The surface this binder covers is a mixed patch on an esterase from Cyanophyceae. A greasy strand, Leu126 to Tyr129, runs through the middle. At one end sits a polar, positively charged stretch, Lys134 to Gln137. At the other is a pocket lined by Phe14, Leu104 and Trp108. The starting minibinder lays helix 1 and a C-terminal loop across this patch, with helix 3 adding support. Both the structures and the binding effects described here are computed predictions, not measurements.

Target sequence: MSNVTSIYIYLHGFASSPYSVKAQYLRDRFAQSQIPLILPDLNQGDFSNLTLTRQLQQVAAQFRETETPITLIGSSLGGLTAAWLGEKYPQVERLVLLAPAFGLLDRWLNRLGTTEVKQWEERGSLLVYHYGEKRSQPINYSFVTDTRQYPEHQLQRSVPTLILHGQRDDIVPIEYSRDYAKQRPWVELRELNSDHGLTDAMEQIWLAIAEFCQLL

Starting binder sequence: LDNMLKEFETLKSFYKYYSDEQKKQLQELKEILERMKKNGVSKEDYEEYQKKMKEFLESLEKSGLILKAKF

The two are predicted to dock like this:
Amino acid sequence: MSNVTSIYIYLHGFASSPYSVKAQYLRDRFAQSQIPLILPDLNQGDFSNLTLTRQLQQVAAQFRETETPITLIGSSLGGLTAAWLGEKYPQVERLVLLAPAFGLLDRWLNRLGTTEVKQWEERGSLLVYHYGEKRSQPINYSFVTDTRQYPEHQLQRSVPTLILHGQRDDIVPIEYSRDYAKQRPWVELRELNSDHGLTDAMEQIWLAIAEFCQLL
Amino acid sequence: LDNMLKEFETLKSFYKYYSDEQKKQLQELKEILERMKKNGVSKEDYEEYQKKMKEFLESLEKSGLILKAKF
């Protein structure tokens, strides 16, 4: 069987960056296998105007001028972004989703509460502590209106998918990944004894990725 | 310093939504920044700024004016 080299791209989560511990660990493990891992900064130096659409467009620009297959590895919001890229682009051959943010709007808006969401809409923006850039930054309400255009039941393309999700995740309950995998035979869910960050399971995550992507 | 000044301007843009106590906290941060701008960044001023900023952001979080979560 001939193997086609894949391009590997890591997609970080909301208020994170390509310099996170998780991103850098994976870059180093891919480098040890002599495989470049592309780590776009989805903040684009303009966190205020972040939308799911903008992230999709930025990542698609990484591969639209090549025919090489793409493997996406996405964490939380980056996982949701990866899932939508897999739906939209046949060039995406595999997905690895780390605690993917399925049900994002429902969870986020319920966490904030009705009053705070209304004020976000009325002001036009909400202050966020950006952990990746270590400062407070606004995010525009357009993030909410844009994300509503991505109904998750439309994620139906049979892209081989590995989901790795912590059983103690209190940010994105693992039930969202269980439900997703139950309805999609091409999706394998591996549950980990970990939280949303998954940082205490990074060796397990690497070994699972390496097996799934046939890197070793 | 430039990142601290940029962050301050962002926080100042929400001024009309702050309580009187939060407006006082913002003024304290401004005064520390002005000292650092005039005199250079000392360790004492930097540490005071970080402490006061942490207290301010905690107050904003309790009021629902800032989100401090990753996903």

The starting design is the first incumbent, and each variant is compared with the incumbent of its moment.

## p.Glu7Ala with p.Thr10Asn

Problem: Both changes fall on the binder's helix 1. Can it trade an acid for a small apolar residue while gaining an amide one turn later?

Solution: Predicted binding is greatly reduced, and the incumbent stays. Glu7 hydrogen-bonds to target Ser136, side chain and backbone, and touches Arg135; Ala7 keeps only the Arg135 contact. Asn10 does gain a hydrogen bond to the Ser136 backbone and still touches Pro138. Losing an acid beside a basic residue probably hurts, though the pair cannot be separated.

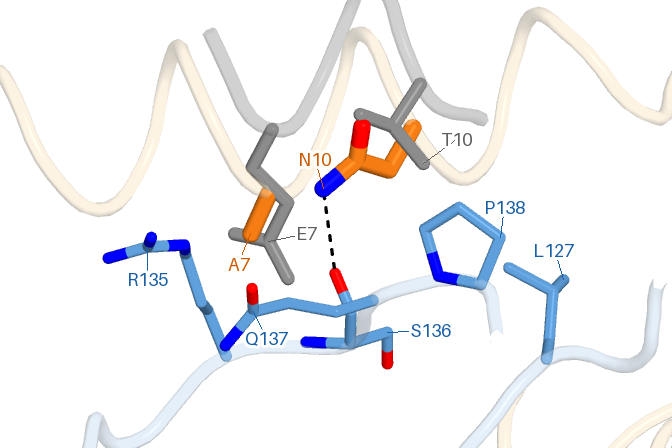
Close-up of p.Glu7Ala and p.Thr10Asn near target Arg135, Ser136 and Pro138, with the old side chains gray, the new ones orange and the target's residues blue. These views use one predicted model apiece and draw its polar contacts as dashes; the text counts only contacts that most of the models share.

## p.Leu60Glu

Problem: Leu60 sits on the binder's helix 3, at the fringe of the interface. Does it matter if this residue becomes charged?

Solution: The change is computed to be strongly unfavorable, so Leu60 remains. In the incumbent it only grazes target Leu127. With Glu60 the model finds no reliable placement for the binder, leaving no new contacts to read. A charge facing an apolar neighbor is a plausible cause.

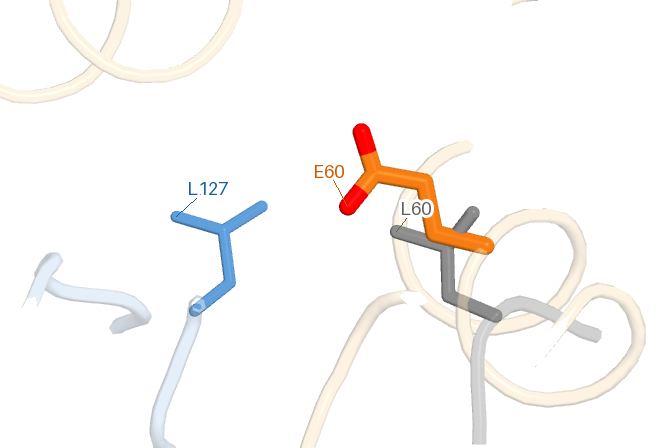
Close-up of p.Leu60Glu beside target Leu127.

## p.Leu65Asp with p.Phe71Arg

Problem: Both changes are in the binder's C-terminal loop. Can it carry charge in place of two apolar side chains?

Solution: This variant is far inferior by the score, and neither change is kept. Leu65 lightly touches target Arg123, Leu126 and Leu127. Phe71 reaches Phe14, Leu104, Trp108 and Ile171, while its backbone bonds to Phe14 and Ser76. The variant has no dependable pose. Charged groups probably suit these largely apolar surroundings poorly, but the two effects cannot be divided.

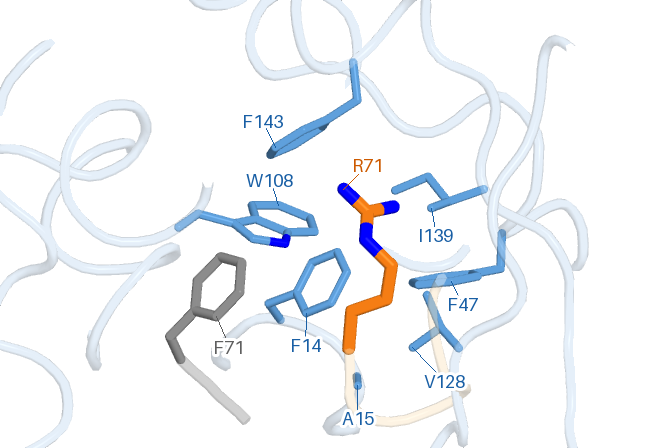
Close-up of p.Phe71Arg, laid onto the earlier design's pose, near target Phe14 and Trp108.

## p.Leu67Val with p.Lys70Glu

Problem: Two more loop positions change, one to a smaller apolar residue and one from base to acid. How does the loop respond?

Solution: Predicted binding is essentially unchanged, and the incumbent holds. Leu67 touches target Trp108; Val67 instead meets Leu112, Leu126 and Val128. The backbone pairing with Leu127 and Tyr129 survives, as does residue 70's contact with Tyr131, while binder Leu57 loses Tyr129. Since Val67 is still apolar, it may simply exchange one set of greasy neighbors for another.

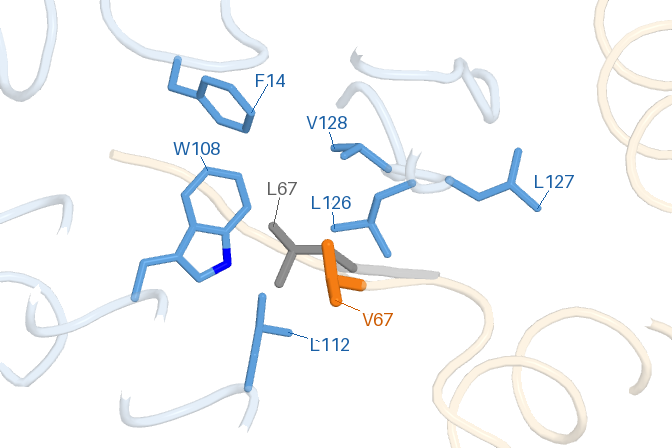
Close-up of p.Leu67Val near target Trp108, Leu112 and Val128.

## p.Phe14Met with p.Leu57Phe

Problem: Helix 1 gives up an aromatic ring and helix 3 gains one. Is that an even exchange?

Solution: No: the pair is predicted to weaken binding severely, and it is dropped. In the incumbent, Phe14 spans target Arg123, Ser125, Leu126, Leu127 and Pro138, while Leu57 touches Tyr129. The variant yields no trustworthy pose. Losing the ring at 14 may contribute, but the pair does not show which change does the damage.

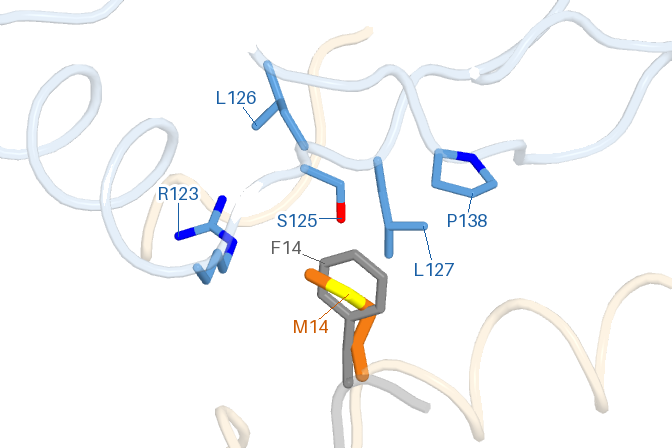
Close-up of p.Phe14Met near target Arg123, Leu126, Leu127 and Pro138.

## p.Lys6Asn

Problem: Lys6 lies on the binder's helix 1. What happens when its positive charge is replaced by a neutral amide?

Solution: The score barely moves, and Lys6 stays. Neither Lys6 nor Asn6 makes a lasting contact with the target, which fits the flat result.

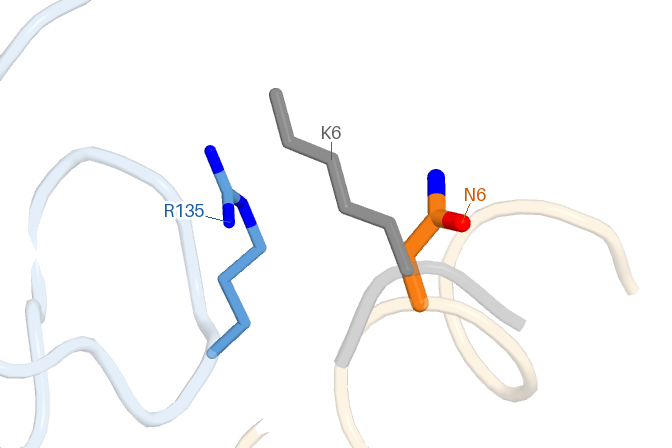
Close-up of p.Lys6Asn, with target Arg135 nearby.

## p.Ile66Val

Problem: Ile66 is in the binder's C-terminal loop. Can a slightly smaller apolar side chain do its job?

Solution: The variant is inferior by the score, so Ile66 is retained. Ile66 touches target Leu127, Val128 and Tyr129, whereas Val66 keeps only Leu127. The shorter side chain likely covers too little of the strand.

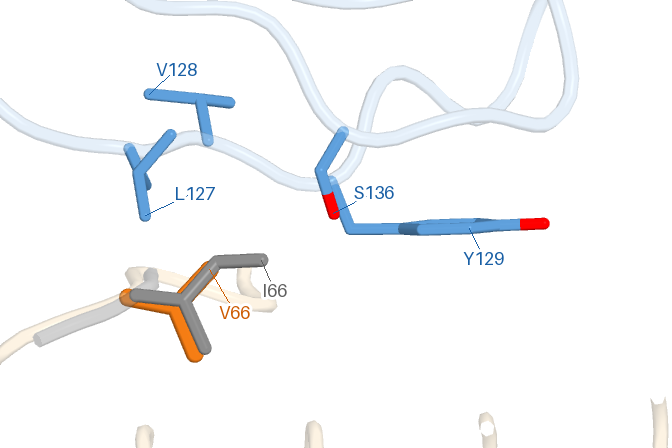
Close-up of p.Ile66Val near target Leu127, Val128 and Tyr129.

## p.Lys70Met

Problem: Near the end of the binder's loop, a flexible charged residue becomes a flexible apolar one. Does the charge matter here?

Solution: The change is computed to be neutral, and the incumbent is kept. Met70 holds the contact with target Tyr131 and adds Ala15 and Ser16, while binder Leu67 picks up Val128. The contacts do not explain why these additions bring no predicted gain.

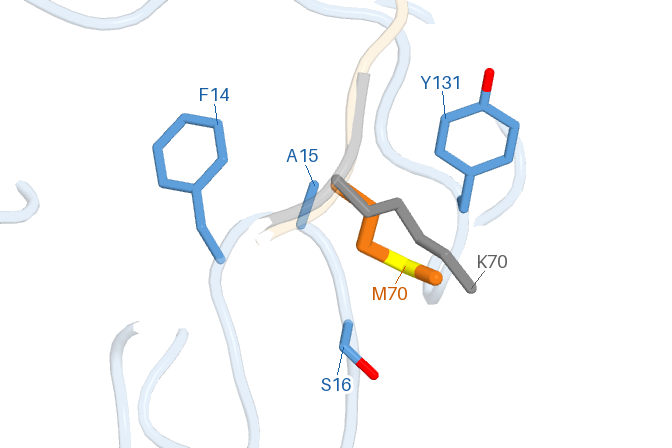
Close-up of p.Lys70Met near target Ala15, Ser16 and Tyr131.

## p.Tyr18Lys with p.Leu67His

Problem: Two polar side chains enter, one after helix 1 and one in the C-terminal loop. Will the interface accept them?

Solution: Together they are predicted to impair binding badly, and both are discarded. Tyr18 only brushes target Leu127, but Leu67 touches Trp108 and pairs through its backbone with Leu127 and Tyr129. The variant's pose is too uncertain to interpret. More polar side chains may fit this greasy area poorly, though their shares of the loss are unknown.

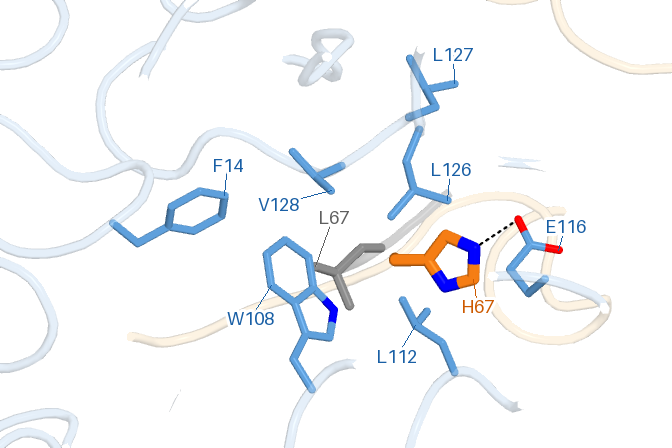
Close-up of p.Leu67His near target Trp108, Leu112 and Val128.

## p.Leu57Arg with p.Lys68Tyr

Problem: Helix 3 gains a positive charge while the C-terminal loop swaps one for an aromatic ring. What does the exchange do?

Solution: This variant is superior by the score and becomes the new incumbent, carrying both changes forward. Arg57 keeps Leu57's contact with target Tyr129 and adds a hydrogen bond to Ser136. Tyr68 touches Tyr129 but gives up the backbone bond to Tyr131. Binder Thr10 gains Gln137, and Ile66 loses Tyr129. Added polar and aromatic contacts may both help; the pair leaves their shares open.

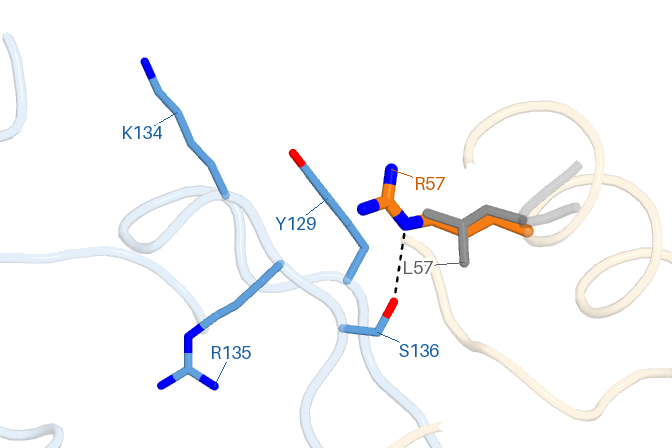
Close-up of p.Leu57Arg near target Tyr129 and Ser136.

## p.Phe14Tyr with p.Tyr17Arg

Problem: On helix 1, one ring gains a hydroxyl and another gives way to a positive charge. Do new polar contacts pay their way?

Solution: Predicted binding is reduced, so both original residues stay. Tyr14 hydrogen-bonds to target Ser125 but loses Leu126 and Pro138. Arg17 leaves Arg123, forming a salt bridge with Glu116 and touching Gln119. Binder Leu65 also loses its backbone pairing with Leu127. The polar gains apparently do not repay the lost contacts, though the pair hides which change costs more.

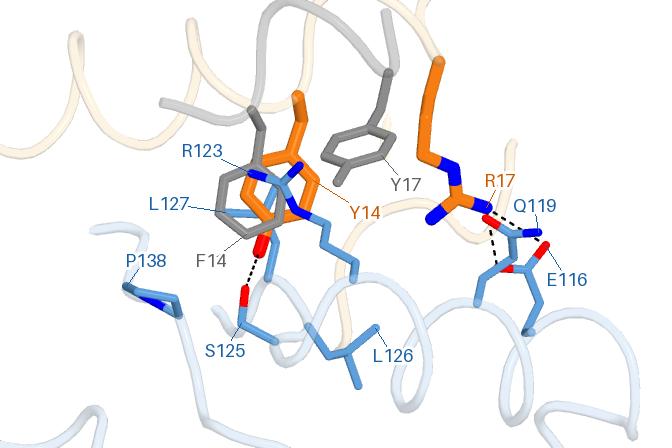
Close-up of p.Phe14Tyr and p.Tyr17Arg near target Glu116, Arg123, Ser125 and Pro138.

## p.Leu65Val

Problem: Leu65 begins the loop stretch running beside the target strand. Is a smaller apolar residue enough?

Solution: The change is computed to be unfavorable, and the incumbent keeps Leu65. The backbone pairing with target Leu127 disappears, leaving Val65 to skim Leu126 and Leu127. Binder Ile66 regains Tyr129, evidently without making up the difference. Val's smaller side chain may anchor the loop less well.

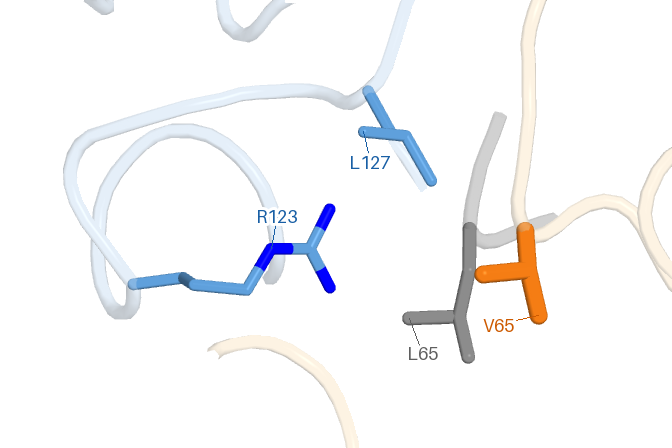
Close-up of p.Leu65Val near target Arg123 and Leu127.

## p.Arg57Tyr

Problem: The incumbent has Arg57 on helix 3. Could an uncharged aromatic residue take over?

Solution: The variant is far inferior by the score, and Arg57 remains. Tyr57 still hydrogen-bonds to target Ser136 but loses Tyr129. Binder Glu7 loses all its contacts with Ser136, while Tyr68 gains a backbone bond to Arg111. The bulky ring may disturb Glu7's hold on the same serine.

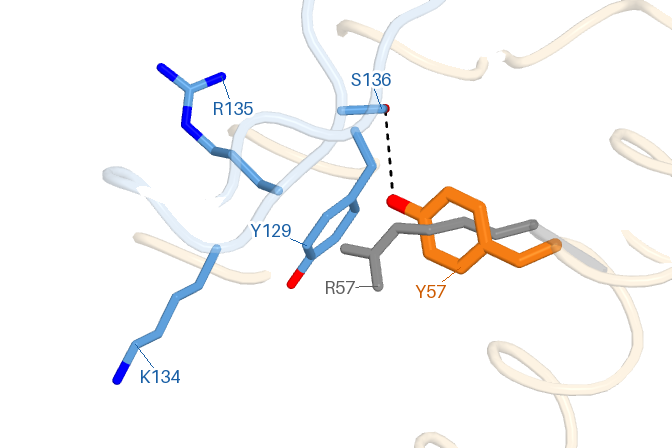
Close-up of p.Arg57Tyr near target Tyr129, Arg135 and Ser136.

## p.Phe14Leu

Problem: Position 14 is tested alone. Can a branched apolar side chain replace the ring on helix 1?

Solution: It is predicted to weaken binding by a large margin, so Phe14 stays. Of the ring's five target neighbors, Leu14 keeps only Leu127. Binder Leu65 loses its backbone pairing with Leu127, though Ile66 regains Tyr129. The smaller side chain probably spans too little of the surface.

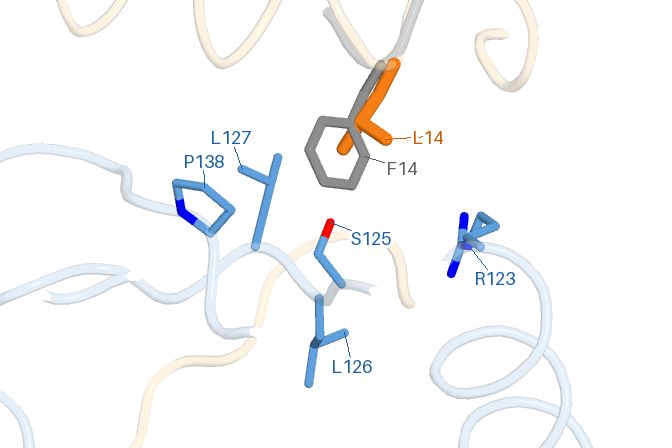
Close-up of p.Phe14Leu near target Arg123, Ser125, Leu127 and Pro138.

## p.Ile66Phe

Problem: Loop position 66 now receives a larger, aromatic side chain. Is there room for it against the strand?

Solution: The change is predicted to improve binding, and Phe66 joins the new incumbent. It retains target Leu127 and Val128 and adds Tyr129. Elsewhere, binder Asn3 hydrogen-bonds to the backbones of Glu133 and Lys134 and touches Arg135, while Phe71 loses Ile171. Broader apolar coverage by the ring is a reasonable explanation.

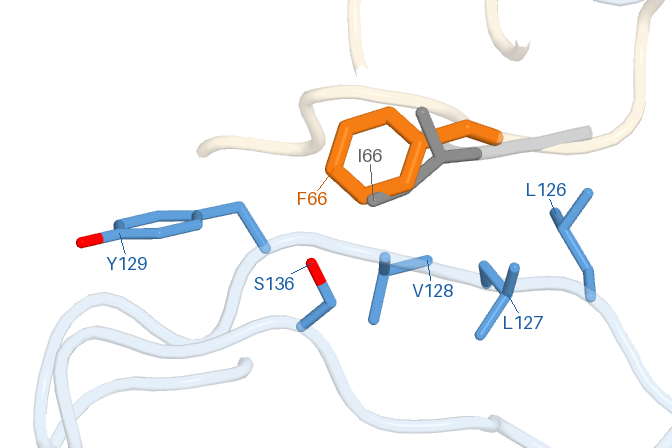
Close-up of p.Ile66Phe near target Leu127, Val128 and Tyr129.

## p.Ser19Thr

Problem: Ser19 sits in the loop after helix 1. Does one extra methyl group register?

Solution: Binding is computed to be about the same, and Ser19 is kept. Neither residue forms a lasting contact with the target, consistent with the small effect.

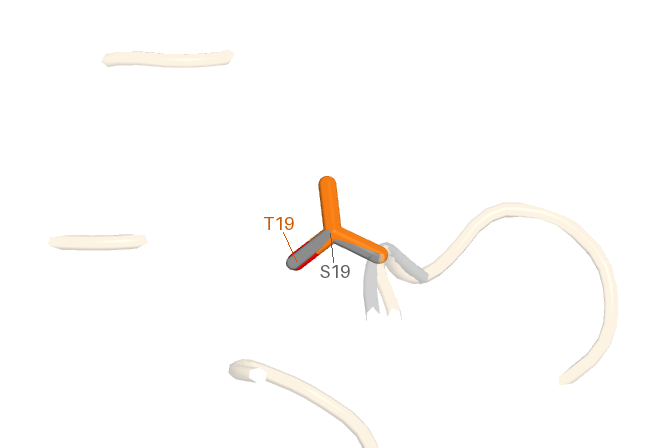
Close-up of p.Ser19Thr, with no target residue near enough to be drawn.

## p.Phe14Leu, with Phe66 in place

Problem: The same change at position 14 is now made in the updated incumbent. Does the new loop residue alter the answer?

Solution: The variant is again inferior by the score, and Phe14 is retained. Leu14 touches only target Leu127, losing Arg123, Ser125 and Pro138. Binder Leu11 also loses Leu127, while Lys70 gains a backbone bond to His196. As before, the smaller side chain likely leaves too much uncovered.

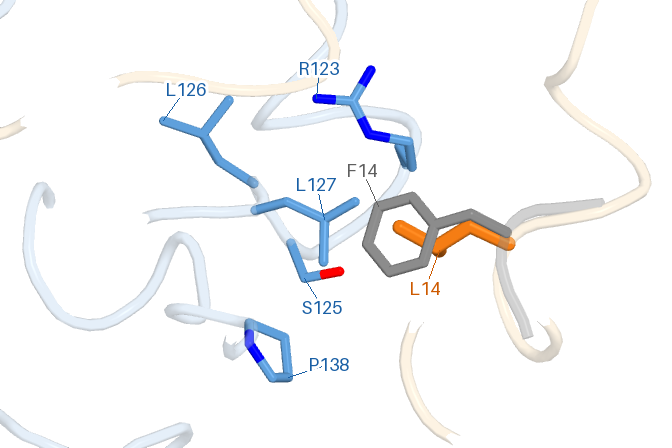
Close-up of p.Phe14Leu in the Phe66 background, near target Arg123, Ser125, Leu127 and Pro138.

## The best design

The overall best is the incumbent carrying p.Leu57Arg, p.Lys68Tyr and p.Ile66Phe. It is predicted to be far better than the starting design, with a confidently modelled interface.

Final binder sequence: LDNMLKEFETLKSFYKYYSDEQKKQLQELKEILERMKKNGVSKEDYEEYQKKMKEFRESLEKSGLFLYAKF

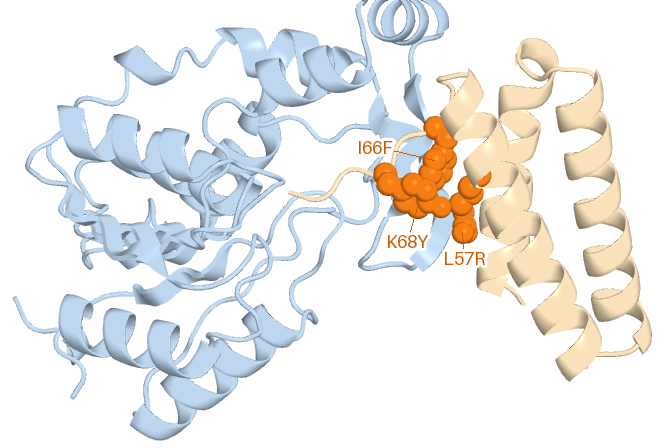
The whole final complex, with the target pale blue, the binder pale orange and the side chains that differ from the start shown as orange spheres.

## What this target wants from a binder

The predictions favor a broad apolar face along the target's Leu126 to Tyr129 strand. Position 14 wants Phe: Leu fails alone in two backgrounds, and Met and Tyr fail in pairs. At 66, Phe is preferred to Ile, and Ile to Val. Position 65 favors Leu over Val, and Leu60 is best not made acidic.

Around target Arg135 and Ser136, the predictions favor polar partners. Arg57 does much better than Tyr57, though its first gain came together with Tyr68. Glu7 looks valuable, but its loss was tested only alongside a change at Thr10.

In the C-terminal loop, backbone pairing with the target strand is worth preserving. Position 67 seems to accept Val but perhaps not His, and Phe71 seems better left apolar; all of that evidence comes from paired changes. Position 70 is tolerant, since Met is neutral alone and Glu is neutral alongside Val67. Positions 6 and 19 also show little sensitivity to the changes tried.

The main things to avoid are shrinking the side chains that cover the strand, placing charge against its apolar surface, and assuming that a new hydrogen bond or salt bridge will repay lost apolar contact.